Editing a minibinder against dynein light chain Tctex-type 1

A tyrosine stands out at this site on dynein light chain Tctex-type 1. It sits on a target strand that the starting design, a 77-residue minibinder, flanks with its own first and second strands, while the binder's helix reaches over to the ring. Every structure here is modelled, and every effect on binding comes from a calculation rather than an experiment.

Target: MEEYHSGDEVSFNPDDASNVVKECIEGIIGGVDYSQNKVNQWTASIVEHSLTQLVKQGKPFKYIVNCAVMQKSGAGLHTANSCYWDTTTDGSCTVRWENRTMYCVVSVFAVAIAL

Starting binder: MTYTIDIEYLPDDDDDDDDDDERVRRILREAERLARDVERAALESGDIKAVIITLIIWRDENGNLSALPQIVVVRRR

Predicted starting complex, target first:
């Protein structure tokens, strides 16, 4: 628990978070084709592993991770995020991933938890 | 307190986009307006540190556009 609020203590690095998430996606679904029966399991695993790796960085953030896995259907996948927060301390990244049969989009939101 | 709004698009392979693109844009504009109203009201109501709203739009198995909104509210505790 910090005694002070300081901007340099809560800097979110979107590149680092994106690399963490990309590795998690590849590790879980990188070698498979879309299967409706597995989507919920894959989504939960990607979220859980991403959170675990992000928390291990030891930075004072609360992380929110959204994951969507969708079959490629020709219409594409649109995402939109709206965040009303402190843009000087909070941050986000979105990882877009695809293979031949599916899209995966993971968004990470980091909210600073300093006192 | 400030807003960030990101709209992301993964391109499709379908060449029949014209009407769907306009419907998608209209859905996104309406969702954005609603999201801002909810975010402002939640933060004005008390001890809310952040409001995060996400929207995913895809085509369902019948070919109709579908949307899934999610709202996450982070309290200061």
């Amino acid at each position: 628990m910090e005694e002070y609020h300081s901007g340099d203590e809560v800097s979110f690095n979107p590149d680092d978070a994106s690399n963490v998430v990309k590795e998690c996606i590849e590790g879980i679904i990188g070698g498979v084709d879309y299967s409706q029966n597995k989507v919920n399991q894959w989504t939960a695993s990607i979220v859980e592993h991403s959170l675990t790796q992000l928390v291990k960085q030891g930075k004072p953030f609360k992380y929110i991770v959204n994951c969507a896995v969708m079959q490629k259907s020709g219409a594409g996948l649109h995402t939109a995020n709206s965040c009303y927060w402190d843009t000087t301390t909070d941050g986000s990244c979105t990882v877009r991933w695809e293979n031949r049969t599916m899209y995966c989009v993971v968004s990470v939101f980091a909210v600073a938890i300093a006192l | 307190m400030t807003y960030t709004i990101d709209i992301e698009y993964l391109p499709d392979d379908d060449d029949d986009d014209d009407d769907d693109d306009e419907r998608v844009r209209r859905i996104l504009r309406e969702a954005e307006r609603l999201a801002r109203d909810v975010e402002r009201a939640a933060l004005e109501s008390g001890d809310i540190k952040a409001v995060i709203i996400t929207l995913i739009i895809w085509r369902d198995e019948n070919g109709n556009l579908s949307a899934l909104p999610q709202i996450v509210v982070v309290r200061r505790r």

That tyrosine is the target's Y84, and the backbone pairing runs from target L77 to W85. Each variant edits the binder's running best and replaces it only by coming out ahead.

1. What do E39R and L43M do together on the helix? Prediction: the variant comes out about level with the starting design. Both new side chains lean on target Y84, as the old ones do, but arginine gives up glutamate's hydrogen bond to target S82. That bond seems dispensable, at least in this combination. Neither edit is kept.

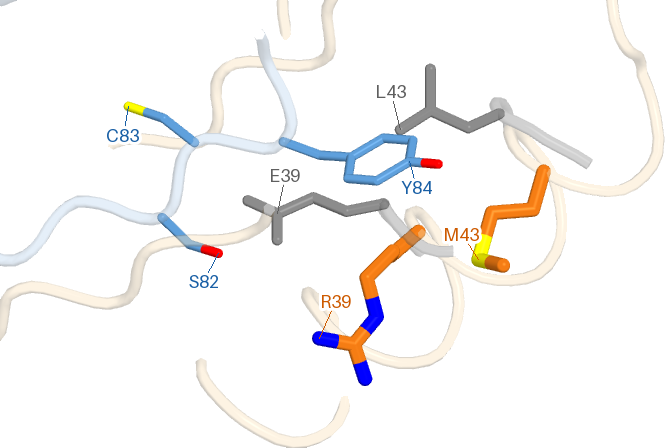
E39R and L43M beside target S82, C83 and Y84, with old side chains gray, new ones orange and target residues blue. Dashes in these pictures mark polar contacts in a single prediction; only those that persist from model to model count as bonds in the text.

2. How does E8Y fare in the first strand? Prediction: the calculation has no real preference, so glutamate stays. Binder E8 pairs its backbone with target T79 and forms a salt bridge with target R96, whereas tyrosine only grazes T79 and N81. The contacts do not explain why these losses cost so little.

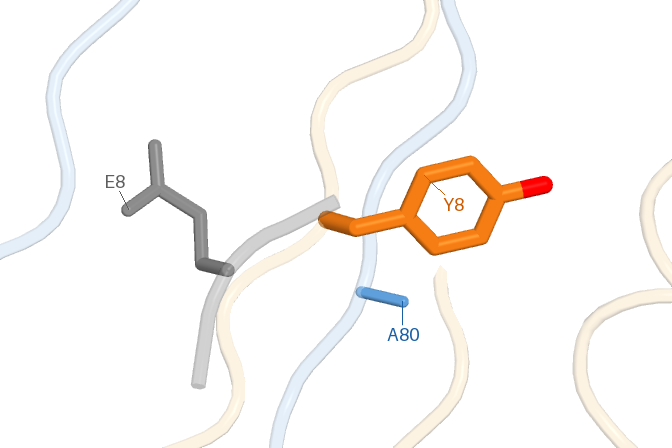
E8Y near target A80, with the old binder laid onto the new pose.

3. Does D12N, which removes a charge from the loop after the first strand, matter? Prediction: it makes little difference and is not kept. Aspartate rests against target G74 and A75. Asparagine shifts to A75 and G76 and hydrogen-bonds to the A75 backbone, apparently an even trade.

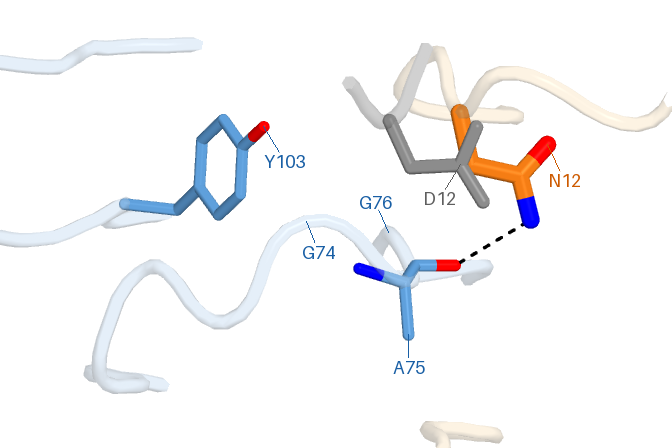
D12N with target G74, A75, G76 and Y103.

4. What happens when A31F puts a ring on the helix? Prediction: the variant comes out ahead and becomes the running best. Alanine makes no lasting contact with the target, but phenylalanine reaches target A80, N81 and S82, and binder I7 also settles against A80. The small side chains of A80 and S82 probably leave room for a broad ring to cover this stretch of strand.

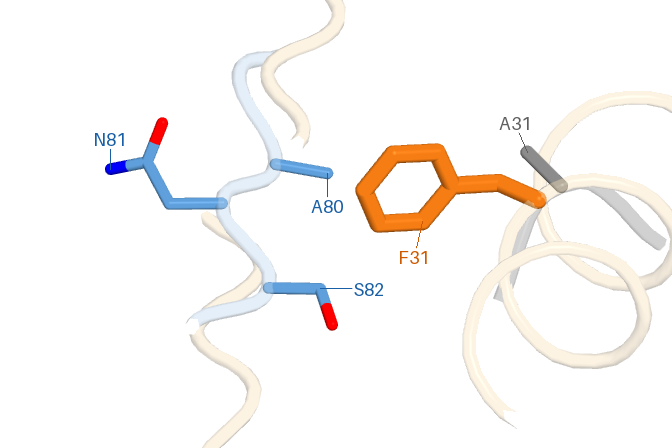
A31F with target A80, N81 and S82.

5. What about K49F with I52N, both in the second strand? Prediction: the pair is strongly disfavored by the calculation and is dropped. Phenylalanine keeps lysine's contact with target V111 but loses its hydrogen bond to the target A112 backbone. Binder I52 nestles among target C83, W85 and F109, and asparagine lets go of W85 while bonding to target N81. A polar amide is plausibly costly in such greasy surroundings, though either edit could be responsible.

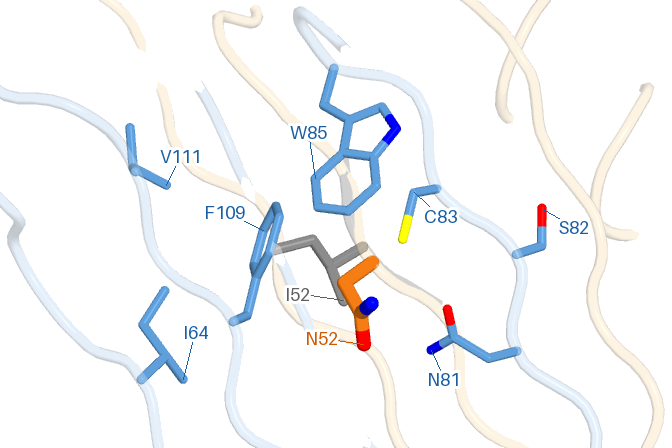
I52N among target I64, N81, C83, W85 and F109.

6. How does the first strand respond to Y3F, the removal of a hydroxyl? Prediction: the variant falls behind, and tyrosine stays. Binder Y3 lies against target Y84, while phenylalanine merely brushes S82, C83 and Y84. Farther away, binder P11 loses its backbone hydrogen bond to target Y103. The hydroxyl may help to seat the ring.

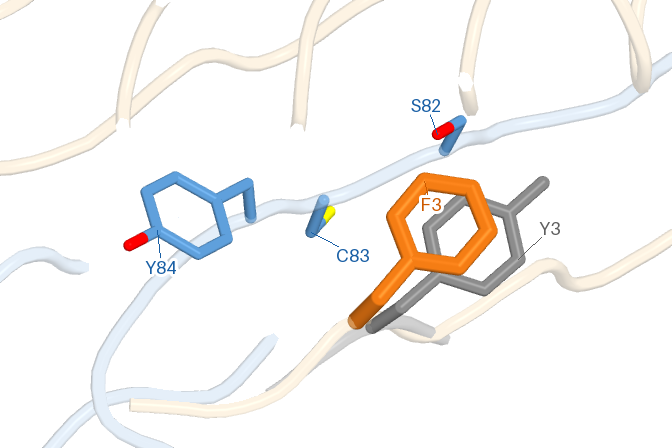
Y3F beside target S82, C83 and Y84.

7. What does M1P do at the binder's tip? Prediction: the result is roughly a tie, and methionine remains. It touches target Y84 and W85, whereas proline finds no stable partner. The binder's first residue appears to contribute little, as is common at flexible chain ends.

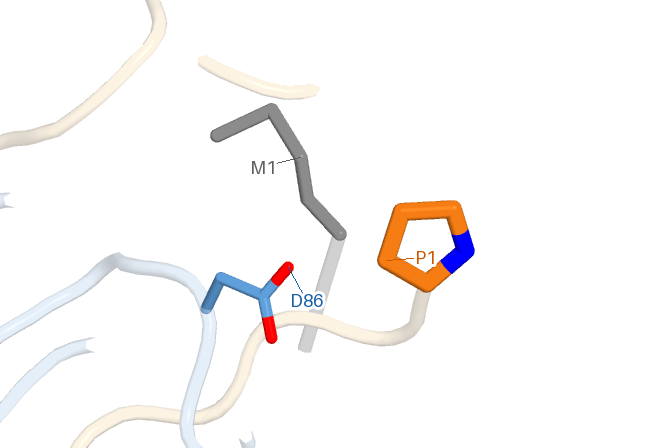
M1P near target D86, with the old binder laid onto the new pose.

8. What if D12L makes the binder's loop more hydrophobic? Prediction: the variant is neither favored nor disfavored, and is set aside. Aspartate touches target G74 and bonds through its backbone to target Y103, while leucine simply rests against Y103. With aspartate, asparagine and leucine faring alike, this position looks permissive.

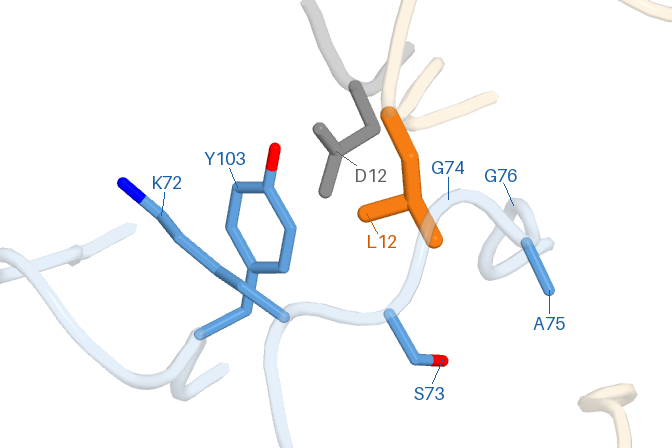
D12L with the target loop from K72 to G76 and target Y103.

9. Where do M1G at the tip and L10F in the first strand leave the design? Prediction: about even with the running best, which stands. Glycine hardly reaches methionine's partners, target Y84 and W85. Phenylalanine keeps leucine's backbone pairing with target L77 and its contacts with L77 and Y103, and adds target R96 and V105. The wider footprint brings no net gain in this pair.

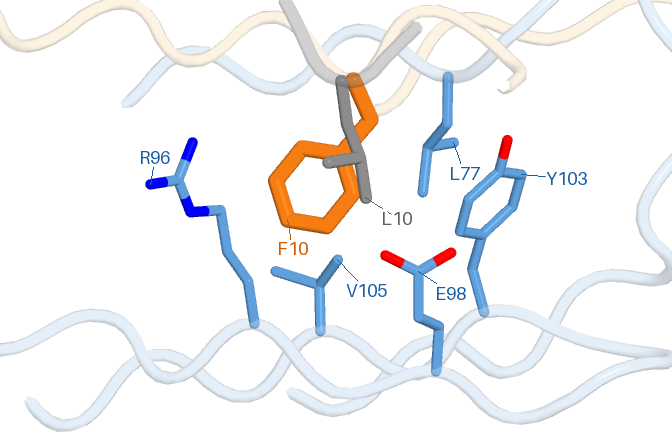
L10F among target L77, R96, E98, Y103 and V105.

10. And L10F combined with its strand neighbor Y9A? Prediction: these also finish level, and neither is kept. Binder Y9 bonds to the target A75 backbone and lies along G76, L77 and H78. Alanine retains H78 and gains a backbone hydrogen bond to target R96, while phenylalanine spreads onto target R96, E98 and V105. Gains and losses may cancel, or both may be small.

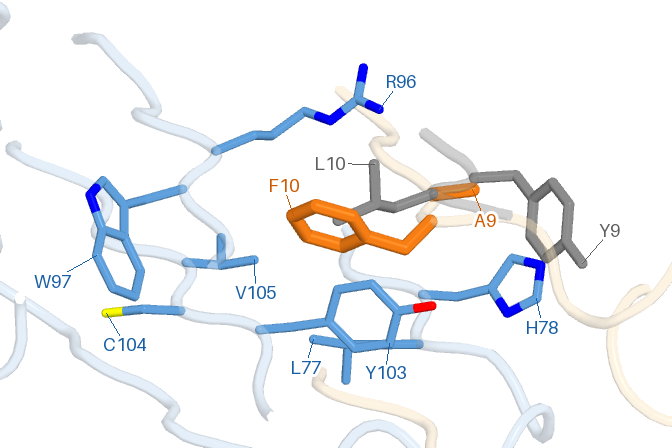
L10F and Y9A with target L77, H78, R96, Y103 and V105.

11. What comes of I57R in the second strand? Prediction: the calculation disfavors it, so isoleucine stays. Both residues pair with the backbone of target H78 and sit against that residue, and arginine even adds a hydrogen bond to it. The contacts give no clear reason for the setback. A branched, nonpolar side chain may simply suit this strand position better than a long, charged one.

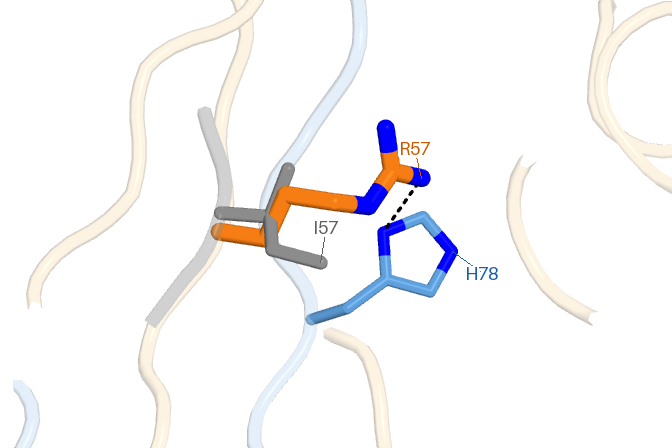
I57R beside target H78.

12. How does L55A, in the middle of the same strand, turn out? Prediction: it comes out behind and is discarded. The backbone pairing with target A80 survives, and the only loss is elsewhere, between binder A42 and target Y84. Leucine may therefore work within the binder, perhaps supporting the helix over the strands.

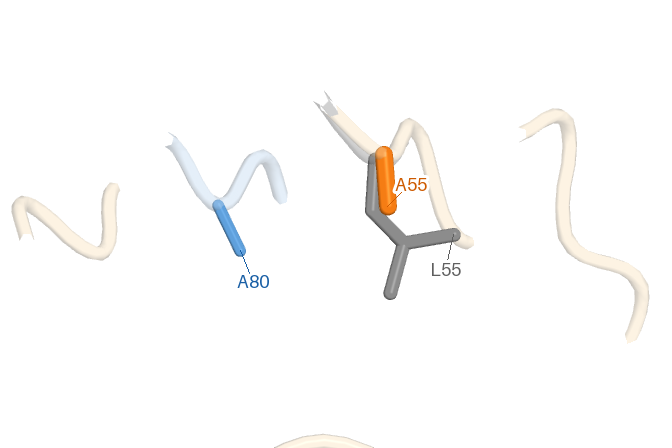
L55A beside target A80.

13. What do L43E on the helix and K49R in the second strand bring? Prediction: the pair is favored by the calculation, and both edits join the running best. Glutamate stays against target Y84, as leucine does. Arginine preserves lysine's contact with target V111 and its bond to the A112 backbone, and adds a salt bridge to target D90. Binder I52 also gains contact with target I64. Arginine's broad charged group can serve several partners at once, an appealing explanation, but neither edit is tested alone.

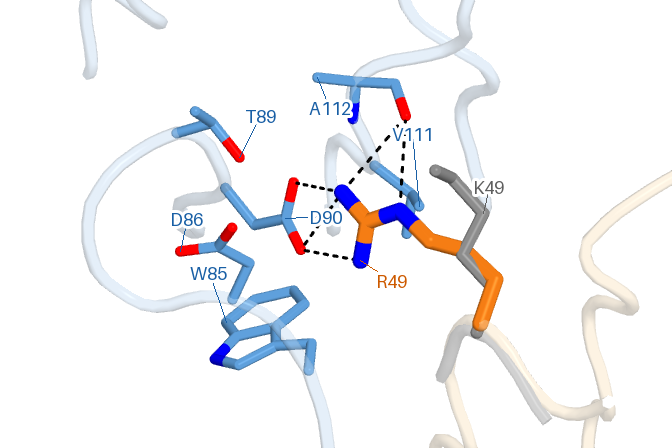
K49R with target W85, D90, V111 and A112.

14. What if L28F and F31Q move the aromatic ring one turn along the helix? Prediction: the variant lands far behind, and the running best is unchanged. Binder L28 only skims target H78 and A80, and phenylalanine there makes fuller contact with A80. Glutamine at position 31, however, trades the ring's coverage of target A80, N81 and S82 for a hydrogen bond to S82. Given the earlier A31F result, losing that ring is a likely cause, although crowding at position 28 may contribute.

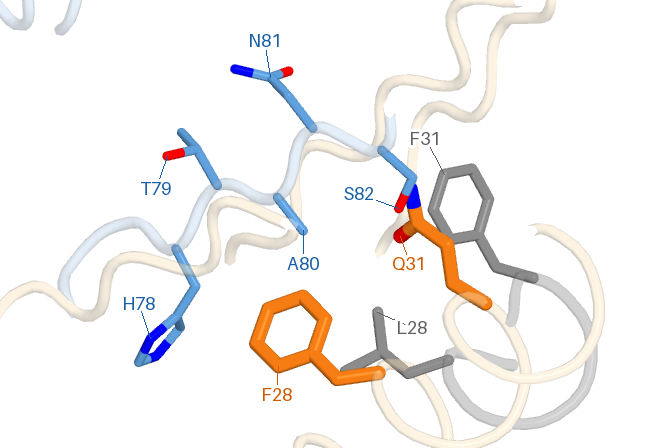
F31Q and L28F along the target strand from H78 to S82.

15. How do L10M in the first strand and I53R in the second perform? Prediction: together they come out ahead, giving a new running best. Methionine holds leucine's contacts with target L77, R96 and Y103 but loses V105. Arginine keeps isoleucine's backbone pairing with target S82, and now also lies against that serine and hydrogen-bonds to it. Elsewhere, binder D6 gains a salt bridge with target R96, and binder E43 a hydrogen bond to target Y84. These polar links may explain the gain, but the credit belongs to the pair.

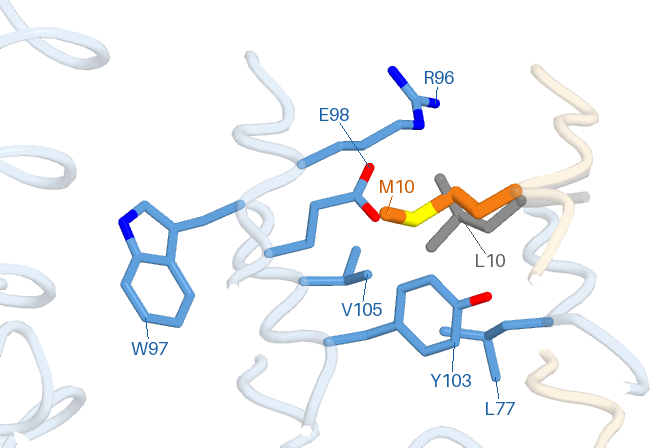
L10M among target L77, R96, Y103 and V105.

16. What follows from L55F in the second strand and Q70R in the third? Prediction: the calculation heavily disfavors the variant, and neither edit is kept. Position 55 still pairs with target A80, and arginine hydrogen-bonds to target N66, which glutamine scarcely reaches. Yet binder R53 loses its side-chain hold on target S82, and the salt bridge to target R96 passes from binder D6 to E8. A bulky ring at 55 may disturb its neighbors, though Q70R could share the blame.

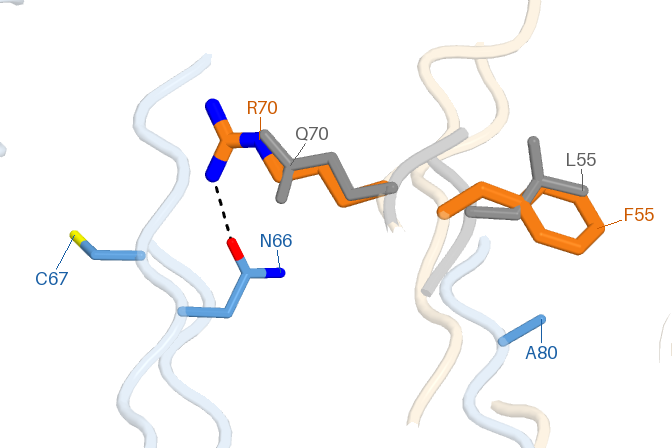
L55F and Q70R with target N66, C67 and A80.

The best design overall is variant 15, which carries L10M, A31F, L43E, K49R and I53R. It comes out far ahead of the start in the prediction, and its interface is modelled with confidence.

Final binder: MTYTIDIEYMPDDDDDDDDDDERVRRILREFERLARDVERAAEESGDIRAVIRTLIIWRDENGNLSALPQIVVVRRR

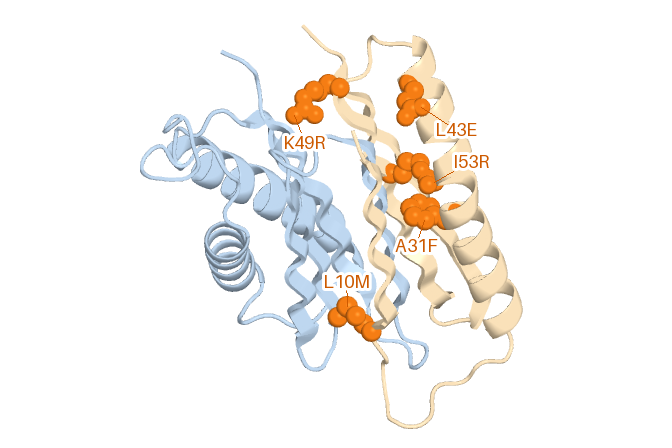
The whole final complex, with the target pale blue, the binder pale orange and the side chains that differ from the start as orange spheres.

What does this target want from a binder? The predictions favor a design that pairs with both edges of the target strand from L77 to W85, using binder positions 2, 4, 6, 8 and 10 on one side and 51, 53, 55 and 57 on the other. On that frame, the clearest preference is an aromatic ring at binder position 31, covering target A80 to S82. Single edits also support keeping the binder's tyrosine at 3, leucine at 55 and isoleucine at 57, beside target H78.

Less directly, paired edits favor a hydrophobic residue at binder position 52 against target W85 and F109, arginine at 49 near target D90, and arginine at 53 over target S82. Those arginines arrive with glutamate at 43 and methionine at 10, respectively. Binder positions 1, 8 and 12 look tolerant of the substitutions tried.

The calculations argue against replacing the binder's F31 or I52 with a polar amide, resizing L55, or putting arginine at 57. An added hydrogen bond is no guarantee of better predicted binding, since several variants gain one and still come out behind.